Reading the interface of a minibinder and a helix-turn-helix domain protein

The starting design is an 80-residue minibinder that lays two helices against its target, a helix-turn-helix domain protein.

Target sequence: MALKLARIESRLTQKQLADKIGVTQQTIAKWELGVSTPNHFKHMRAIERELNRPIDKLFSDLFCDRKPTA

Starting binder sequence: SEERKKRLLEIFEIMKEFLEVLERGRMSPESIEEFLELANKFFQKVLNGEGLSDKELKKIVEEGRREAEKLVKRIIRRAQ

A model of the two together, with the target as the first chain:
Amino acid sequence: MALKLARIESRLTQKQLADKIGVTQQTIAKWELGVSTPNHFKHMRAIERELNRPIDKLFSDLFCDRKPTA
Amino acid sequence: SEERKKRLLEIFEIMKEFLEVLERGRMSPESIEEFLELANKFFQKVLNGEGLSDKELKKIVEEGRREAEKLVKRIIRRAQ
Repeated sequence: MALKLARIESRLTQKQLADKIGVTQQTIAKWELGVSTPNHFKHMRAIERELNRPIDKLFSDLFCDRKPTA
Repeated sequence: SEERKKRLLEIFEIMKEFLEVLERGRMSPESIEEFLELANKFFQKVLNGEGLSDKELKKIVEEGRREAEKLVKRIIRRAQ
């Protein structure tokens, strides 16, 4: 949710963000849905740079306790 | 754990600071990629470090800082 909102506020489509980061549009979509998270430092830093938001606000799942629910 | 998440942010910020030094110094793309590989190595060690004690996580962060500093100094020296 936070990633999608930041992307929209930056006026970027999923494809535009994907092109800037160097990943596929599907990868951006999966990150926004929480199905996956970036698995490389360079992607995390690039996203933070492009969206101009602190990384822990963009990916609070990684920086806050979250337990899986069914 | 809460400690792992704190250390994850810590290692991220450490590597970001070193990366910014290299970028402001306008180091070559090859040198930047070399640094990113090292940064990711330590980022992954913390990210995948569920079950590690805080002492073990702190060791990883400290090692990452030392290795990043050594690599950055080497990259800068090569460019001089």

All structures and binding outcomes here come from computation, and none has been measured.

The binder's first helix runs from the target's C-terminal loop, where binder Lys5, Leu8 and Leu9 meet target Phe63, to a target helix bearing Phe41, Met44, Arg45, Glu48 and Arg49. Binder Phe12 rests against that helix, while binder Lys16, Glu20 and Glu23 form salt bridges to it. The binder's second helix covers target Asn39 through Lys42. Each mutant is made from the running best and compared with it, beginning with this design.

Q: Tell me if L9V, L19E and A39G together compromise predicted binding.

A: Yes, predicted binding is compromised. Binder Glu19 gains salt bridges to target Arg45 and Arg49, but the smaller Val9 keeps target Phe63 while losing Asp56. Binder Gly39 hardly reaches target Phe41, and binder Phe43 loses that ring too. Lost packing may outweigh the new charge pairs, though no single edit can be blamed.

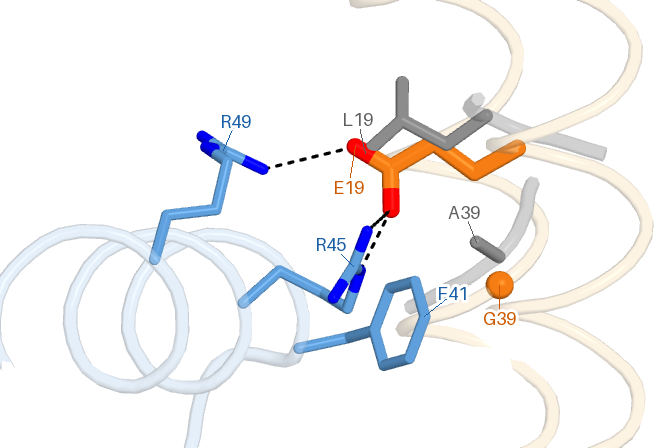
L19E and A39G near target Phe41, Arg45 and Arg49, with old side chains in gray, new ones in orange and target residues in blue. These views use one predicted model apiece and draw its polar contacts as dashes; the discussion ignores those that don't recur across predictions.

Q: Does N40R strengthen the binder's predicted hold on the target?

A: No, predicted binding gets much weaker. Binder Asn40, on the second helix, lies against target His40 and hydrogen bonds to the backbone of target Phe41. The mutant has no reliable pose, so there are no new contacts to explain the drop.

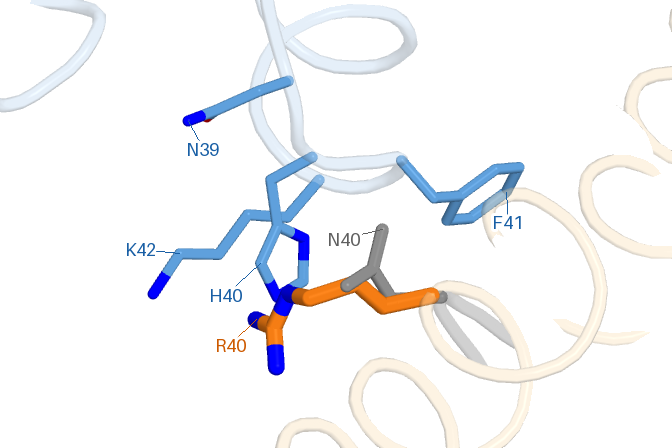
N40R laid onto the earlier design's pose, beside target Asn39, His40, Phe41 and Lys42.

Q: Choose one label for the predicted effect of L8K, K16T, E33M and L36A: beneficial, detrimental, or neutral.

A: Detrimental. Binder Lys8 hydrogen bonds to the backbone of target Leu62 and Cys64, but gives up leucine's packing on Leu62. Binder Thr16 and Met33 cannot keep the salt bridges to target Glu48 and Lys42, and binder Ala36 only grazes the Phe41 and Lys42 that leucine covered. New bonds from the binder's N-terminal end to target Asp65 apparently do not repay these losses.

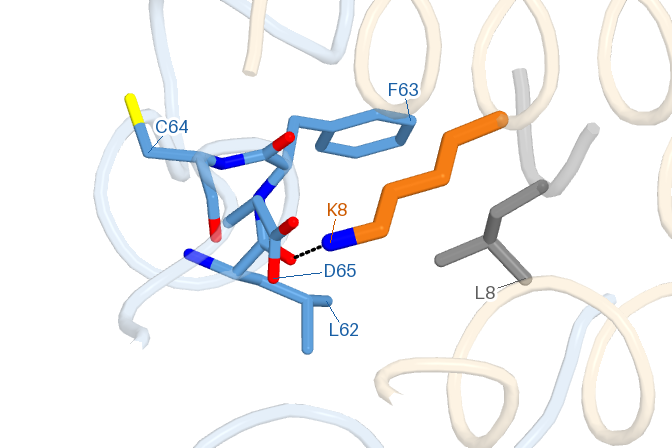
L8K beside target Leu62, Phe63, Cys64 and Asp65.

Q: Tell me if M15K compromises predicted binding.

A: Yes, severely, and the model finds no dependable pose. Binder Met15 reaches from the first helix onto target Phe41. Lysine is similarly long and flexible, but its charged tip is probably costly to bury against that ring.

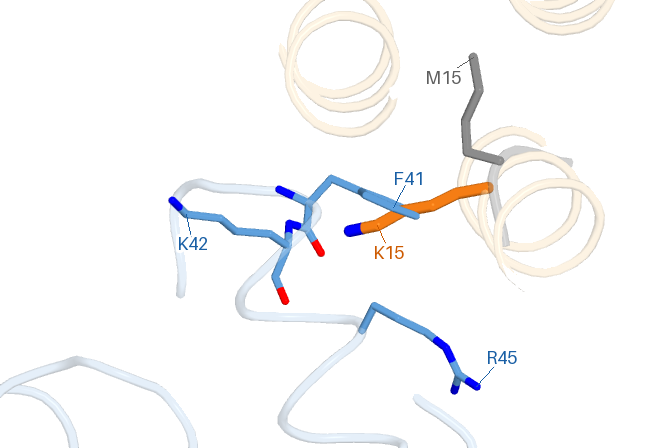
M15K laid onto the earlier design's pose, near target Phe41, Lys42 and Arg45.

Q: Does L19R strengthen the modelled grip on the target?

A: No, the modelled grip is far weaker. Binder Leu19 only brushes target Phe41, Arg45 and Arg49, whereas Arg19 brings a positive charge close to both arginines. Repulsion is a likely cause, although the earlier mutant with a negative charge here also lost ground.

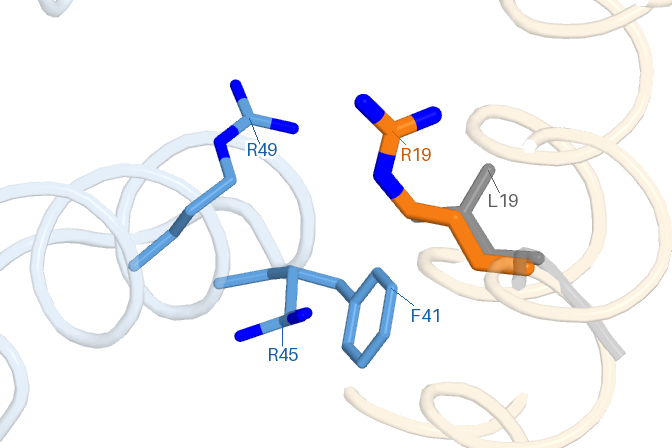
L19R near target Phe41, Arg45 and Arg49.

Q: Is N40F predicted to be beneficial, detrimental, or neutral?

A: Strongly detrimental. Phenylalanine cannot supply the hydrogen bond that binder Asn40 makes to the backbone of target Phe41. With no trustworthy pose for the mutant, however, the cause remains open.

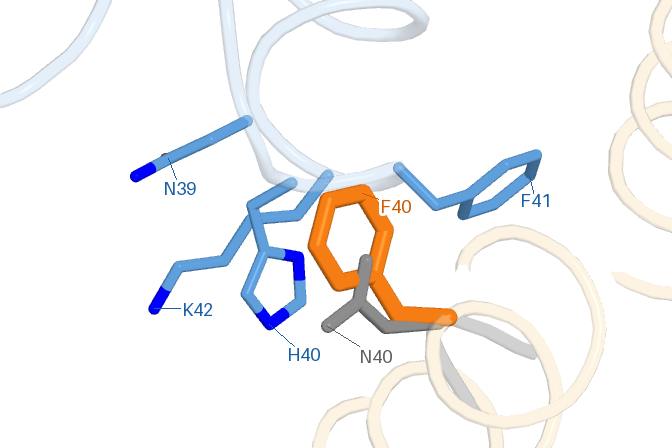
N40F laid onto the earlier design's pose, with target Asn39, His40, Phe41 and Lys42.

Q: Tell me if E3P, E30A, N40G and F42Y compromise predicted binding.

A: No, predicted binding is intact, and the starting design remains the running best. Binder positions 3, 30 and 42 have no lasting target contact before or after. Gly40 loses the hydrogen bond to target Phe41, while binder Leu19 settles onto that residue and binder Phe43 onto target Asn39 and His40. The bond thus seems dispensable, at least alongside this extra packing.

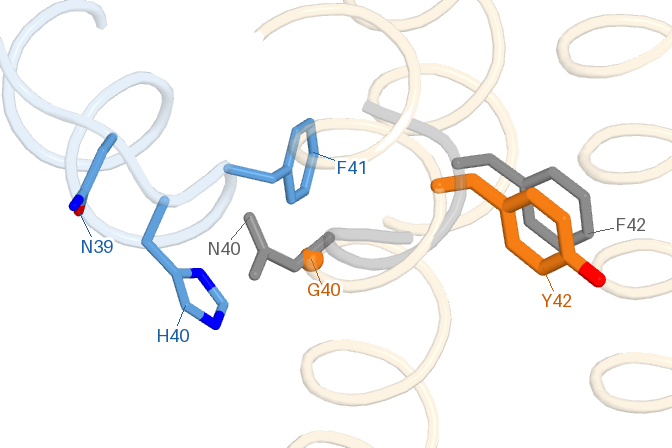
N40G and F42Y, shown with target Asn39, His40 and Phe41.

Q: Does K6F strengthen the binder's predicted hold on the target?

A: Yes, it strengthens predicted binding, and this mutant becomes the running best. Binder Lys6, early in the first helix, has no steady partner, but Phe6 lies against target Cys64. Binder Lys5 now bonds to Cys64 through its backbone instead of its side chain, binder Leu9 trades target Asp56 for Arg66, and binder Phe12 gains target Phe63. The ring plausibly gives the target's loop a nonpolar surface to settle on.

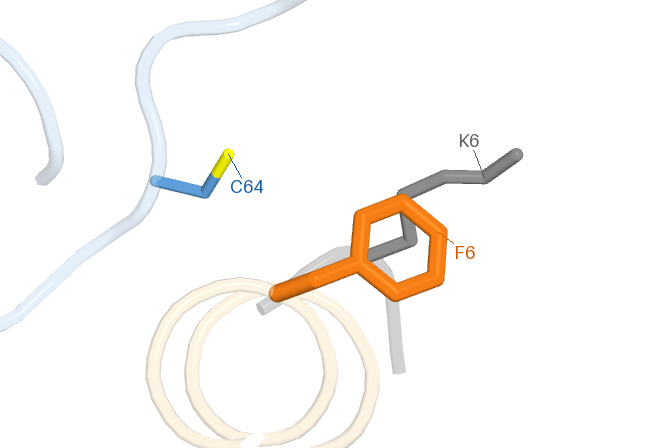
K6F beside target Cys64.

Q: Choose one label for the predicted effect of F12Y, V21E, E30A and N40R: beneficial, detrimental, or neutral.

A: Beneficial, and all four edits enter the running best. Binder Tyr12 loses target Phe63 but keeps Phe41, Met44, Arg45, Glu48 and Ile55, and its hydroxyl adds a hydrogen bond to Glu48. Tyrosine suits a nonpolar patch with an acidic rim, though its share of the gain is not isolated. Binder positions 21 and 30 stay off the target. Binder Arg40 rests on target His40 without the old backbone bond, and the contacts do not explain why an edit so damaging alone is accommodated here.

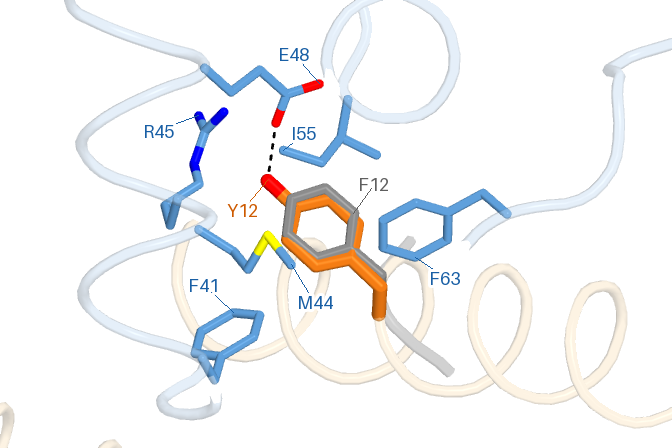
F12Y among target Phe41, Met44, Arg45, Glu48, Ile55 and Phe63.

Q: Tell me if K16I, E37L, A39M and L47Q compromise predicted binding.

A: Yes, predicted binding falls sharply, with no convincing pose. Binder Ile16 cannot keep lysine's salt bridge to target Glu48, Met39 may crowd target Phe41 where alanine fitted, and Gln47 replaces a leucine resting on target Asn39. Binder Glu37 had no steady contact to lose. Any of these edits could contribute.

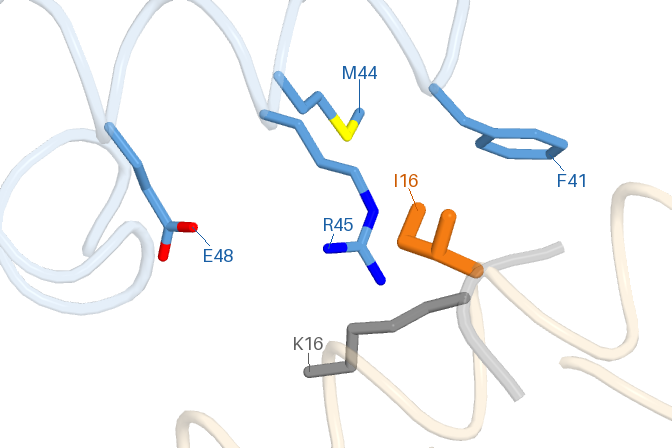
K16I with target Phe41, Met44, Arg45 and Glu48.

Q: Do Y12F, R40G and F43W strengthen the modelled grip on the target?

A: No, the modelled grip gets much weaker. Binder Phe12 packs as tyrosine did but lacks the hydrogen bond to target Glu48. Binder Gly40 leaves target His40, and the larger Trp43 keeps target His40, Phe41, Met44 and Phe63 but loses Asn39. The backbone bond between binder Lys5 and target Cys64 also goes. The result fits a useful role for the tyrosine hydroxyl without proving it.

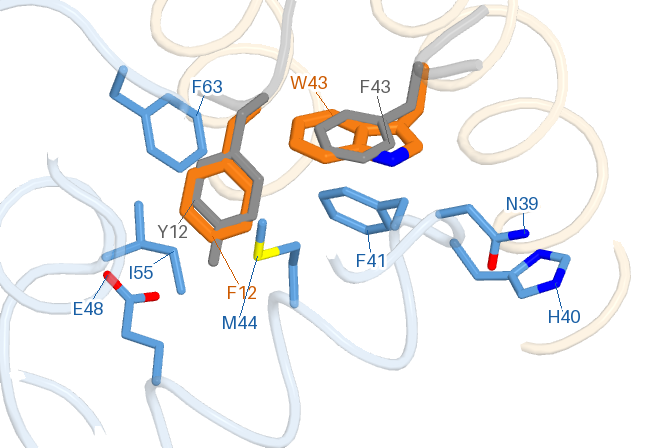
Y12F and F43W with target Asn39, His40, Phe41, Met44, Glu48, Ile55 and Phe63.

Q: Is E23D predicted to be beneficial, detrimental, or neutral?

A: Strongly detrimental. Binder Glu23, late in the first helix, forms a salt bridge with target Arg49. Aspartate keeps the charge but is shorter and less comfortable in a helix. Either difference might matter, but the mutant yields no reliable pose to check.

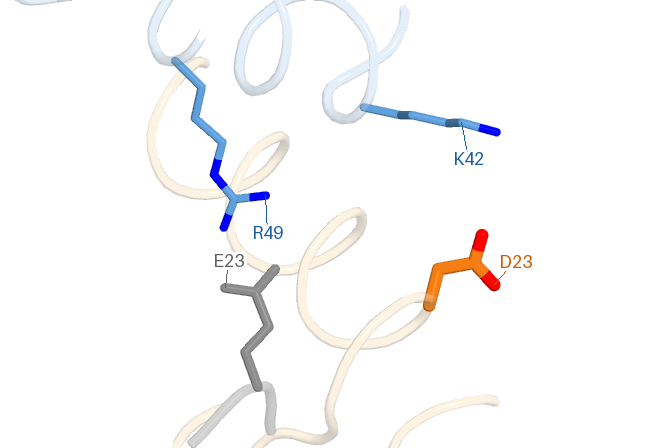
E23D laid onto the earlier design's pose, with target Lys42 and Arg49.

Q: Tell me if E23R, E33D, L36F and Q44E compromise predicted binding.

A: Yes, heavily, and the modelled pose is uncertain. Binder Arg23 reverses the charge facing target Arg49, Asp33 shortens the partner of target Lys42, and Phe36 adds bulk against target Phe41 and Lys42. Binder Glu44 lacks the amide that bonded to the backbone of target Asn39. The charge reversal is a reasonable suspect, but the effects cannot be separated.

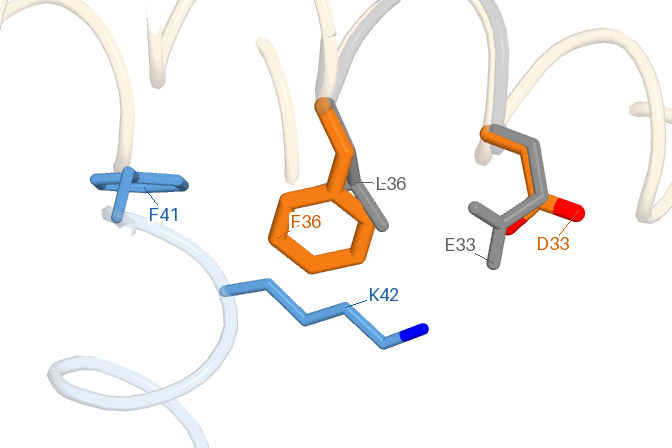
L36F and E33D laid onto the earlier design's pose, near target Phe41 and Lys42.

Q: Do F6G, Y12N, E13N and M15F strengthen the binder's predicted hold on the target?

A: No, predicted binding is far weaker, and no credible pose emerges. Binder Gly6 removes the ring on target Cys64, Asn12 removes the ring at the heart of the interface, and Asn13 gives up a salt bridge to target Arg66. Binder Phe15 puts a rigid ring where methionine met target Phe41. Losing so much of the first helix's packing could well account for the drop.

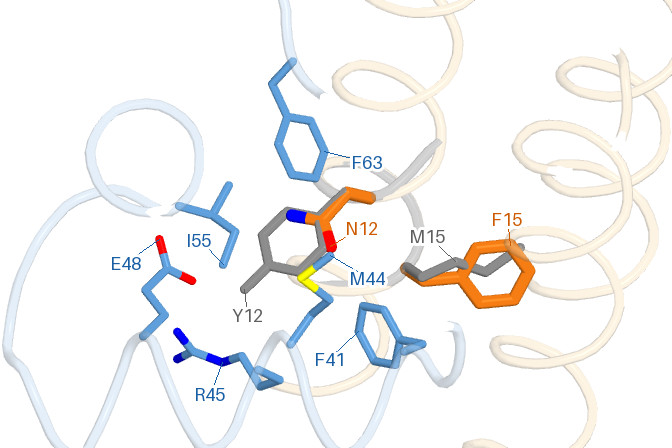
Y12N and M15F laid onto the earlier design's pose, among target Phe41, Met44, Arg45, Glu48, Ile55 and Phe63.

Q: Choose one label for the predicted effect of F6V, E20D and Q44N: beneficial, detrimental, or neutral.

A: Neutral, so the running best stands. Binder Val6 still touches target Cys64, Asp20 still pairs with target Arg45, and Asn44 still bonds to the backbone of target Asn39, though without glutamine's packing. Elsewhere binder Tyr12 gains target Phe63, while binder Glu33 loses target Lys42 and binder Phe43 loses target His40. These shorter side chains seem acceptable because each keeps its main interaction.

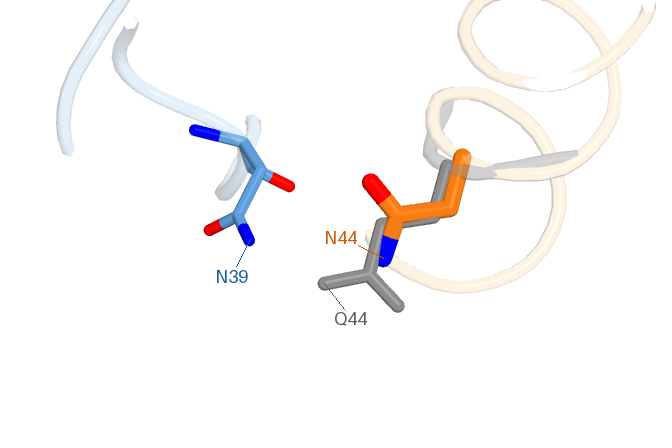
Q44N beside target Asn39.

Q: Tell me if L9F, G25R and K45A compromise predicted binding.

A: They don't; they strengthen predicted binding, and all three join the running best. Binder Leu9 touched target Phe63 and Arg66, whereas Phe9 spreads over Ile55, Asp56, Phe63, Cys64 and Asp65. Binder Phe6 shifts from target Cys64 to Asp65, binder Glu3 reaches target Pro68, and binder Lys5 meets target Asp61, although the salt bridge from binder Glu33 to target Lys42 is lost. Binder positions 25 and 45 stay clear of the target, so better filling by Phe9 is the likeliest explanation, though it is not tested alone.

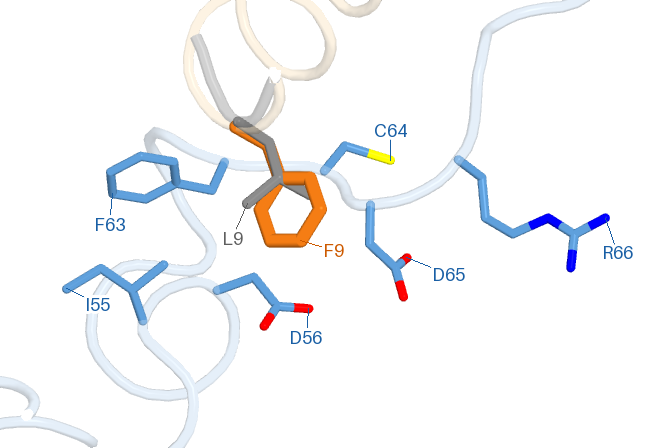
L9F among target Ile55, Asp56, Phe63, Cys64, Asp65 and Arg66.

That mutant is the best design overall, with a confidently modelled interface and predicted binding far better than at the start. It carries K6F, L9F, F12Y, V21E, G25R, E30A, N40R and K45A.

Final binder sequence: SEERKFRLFEIYEIMKEFLEELERRRMSPASIEEFLELARKFFQAVLNGEGLSDKELKKIVEEGRREAEKLVKRIIRRAQ

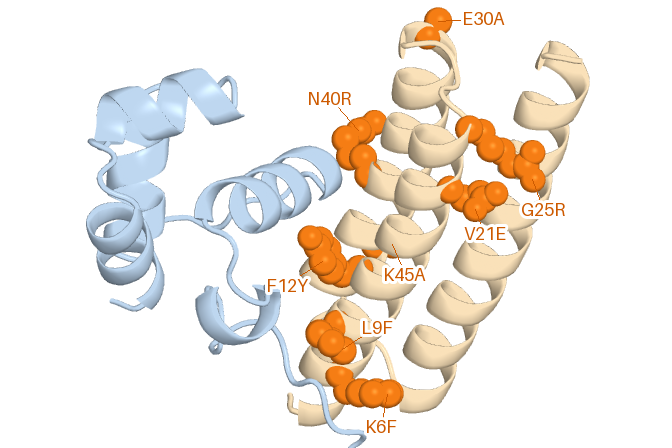
The whole final complex, with the target in pale blue, the binder in pale orange and side chains that differ from the start as orange spheres.

For this target, the predictions favor nonpolar cover over its Phe41, Met44, Ile55 and Phe63, extended along its C-terminal loop. On the binder, that means a hydrophobic residue at position 6, leucine at 8, phenylalanine at 9, and a tyrosine at 12 that can also bond to target Glu48. Binder Met15, Leu19, Leu36, Ala39 and Phe43 surround target Phe41.

Around that core, the predictions favor complementary polar partners: binder Lys16 for target Glu48, an acid at binder position 20 for target Arg45, glutamate specifically at 23 for target Arg49, and an amide at 44 for the backbone of target Asn39. They disfavor lysine at binder position 15, arginine at 19, and combinations that shrink the core side chains. Binder position 40 depends on context, so an edit there is best judged in the design that will carry it.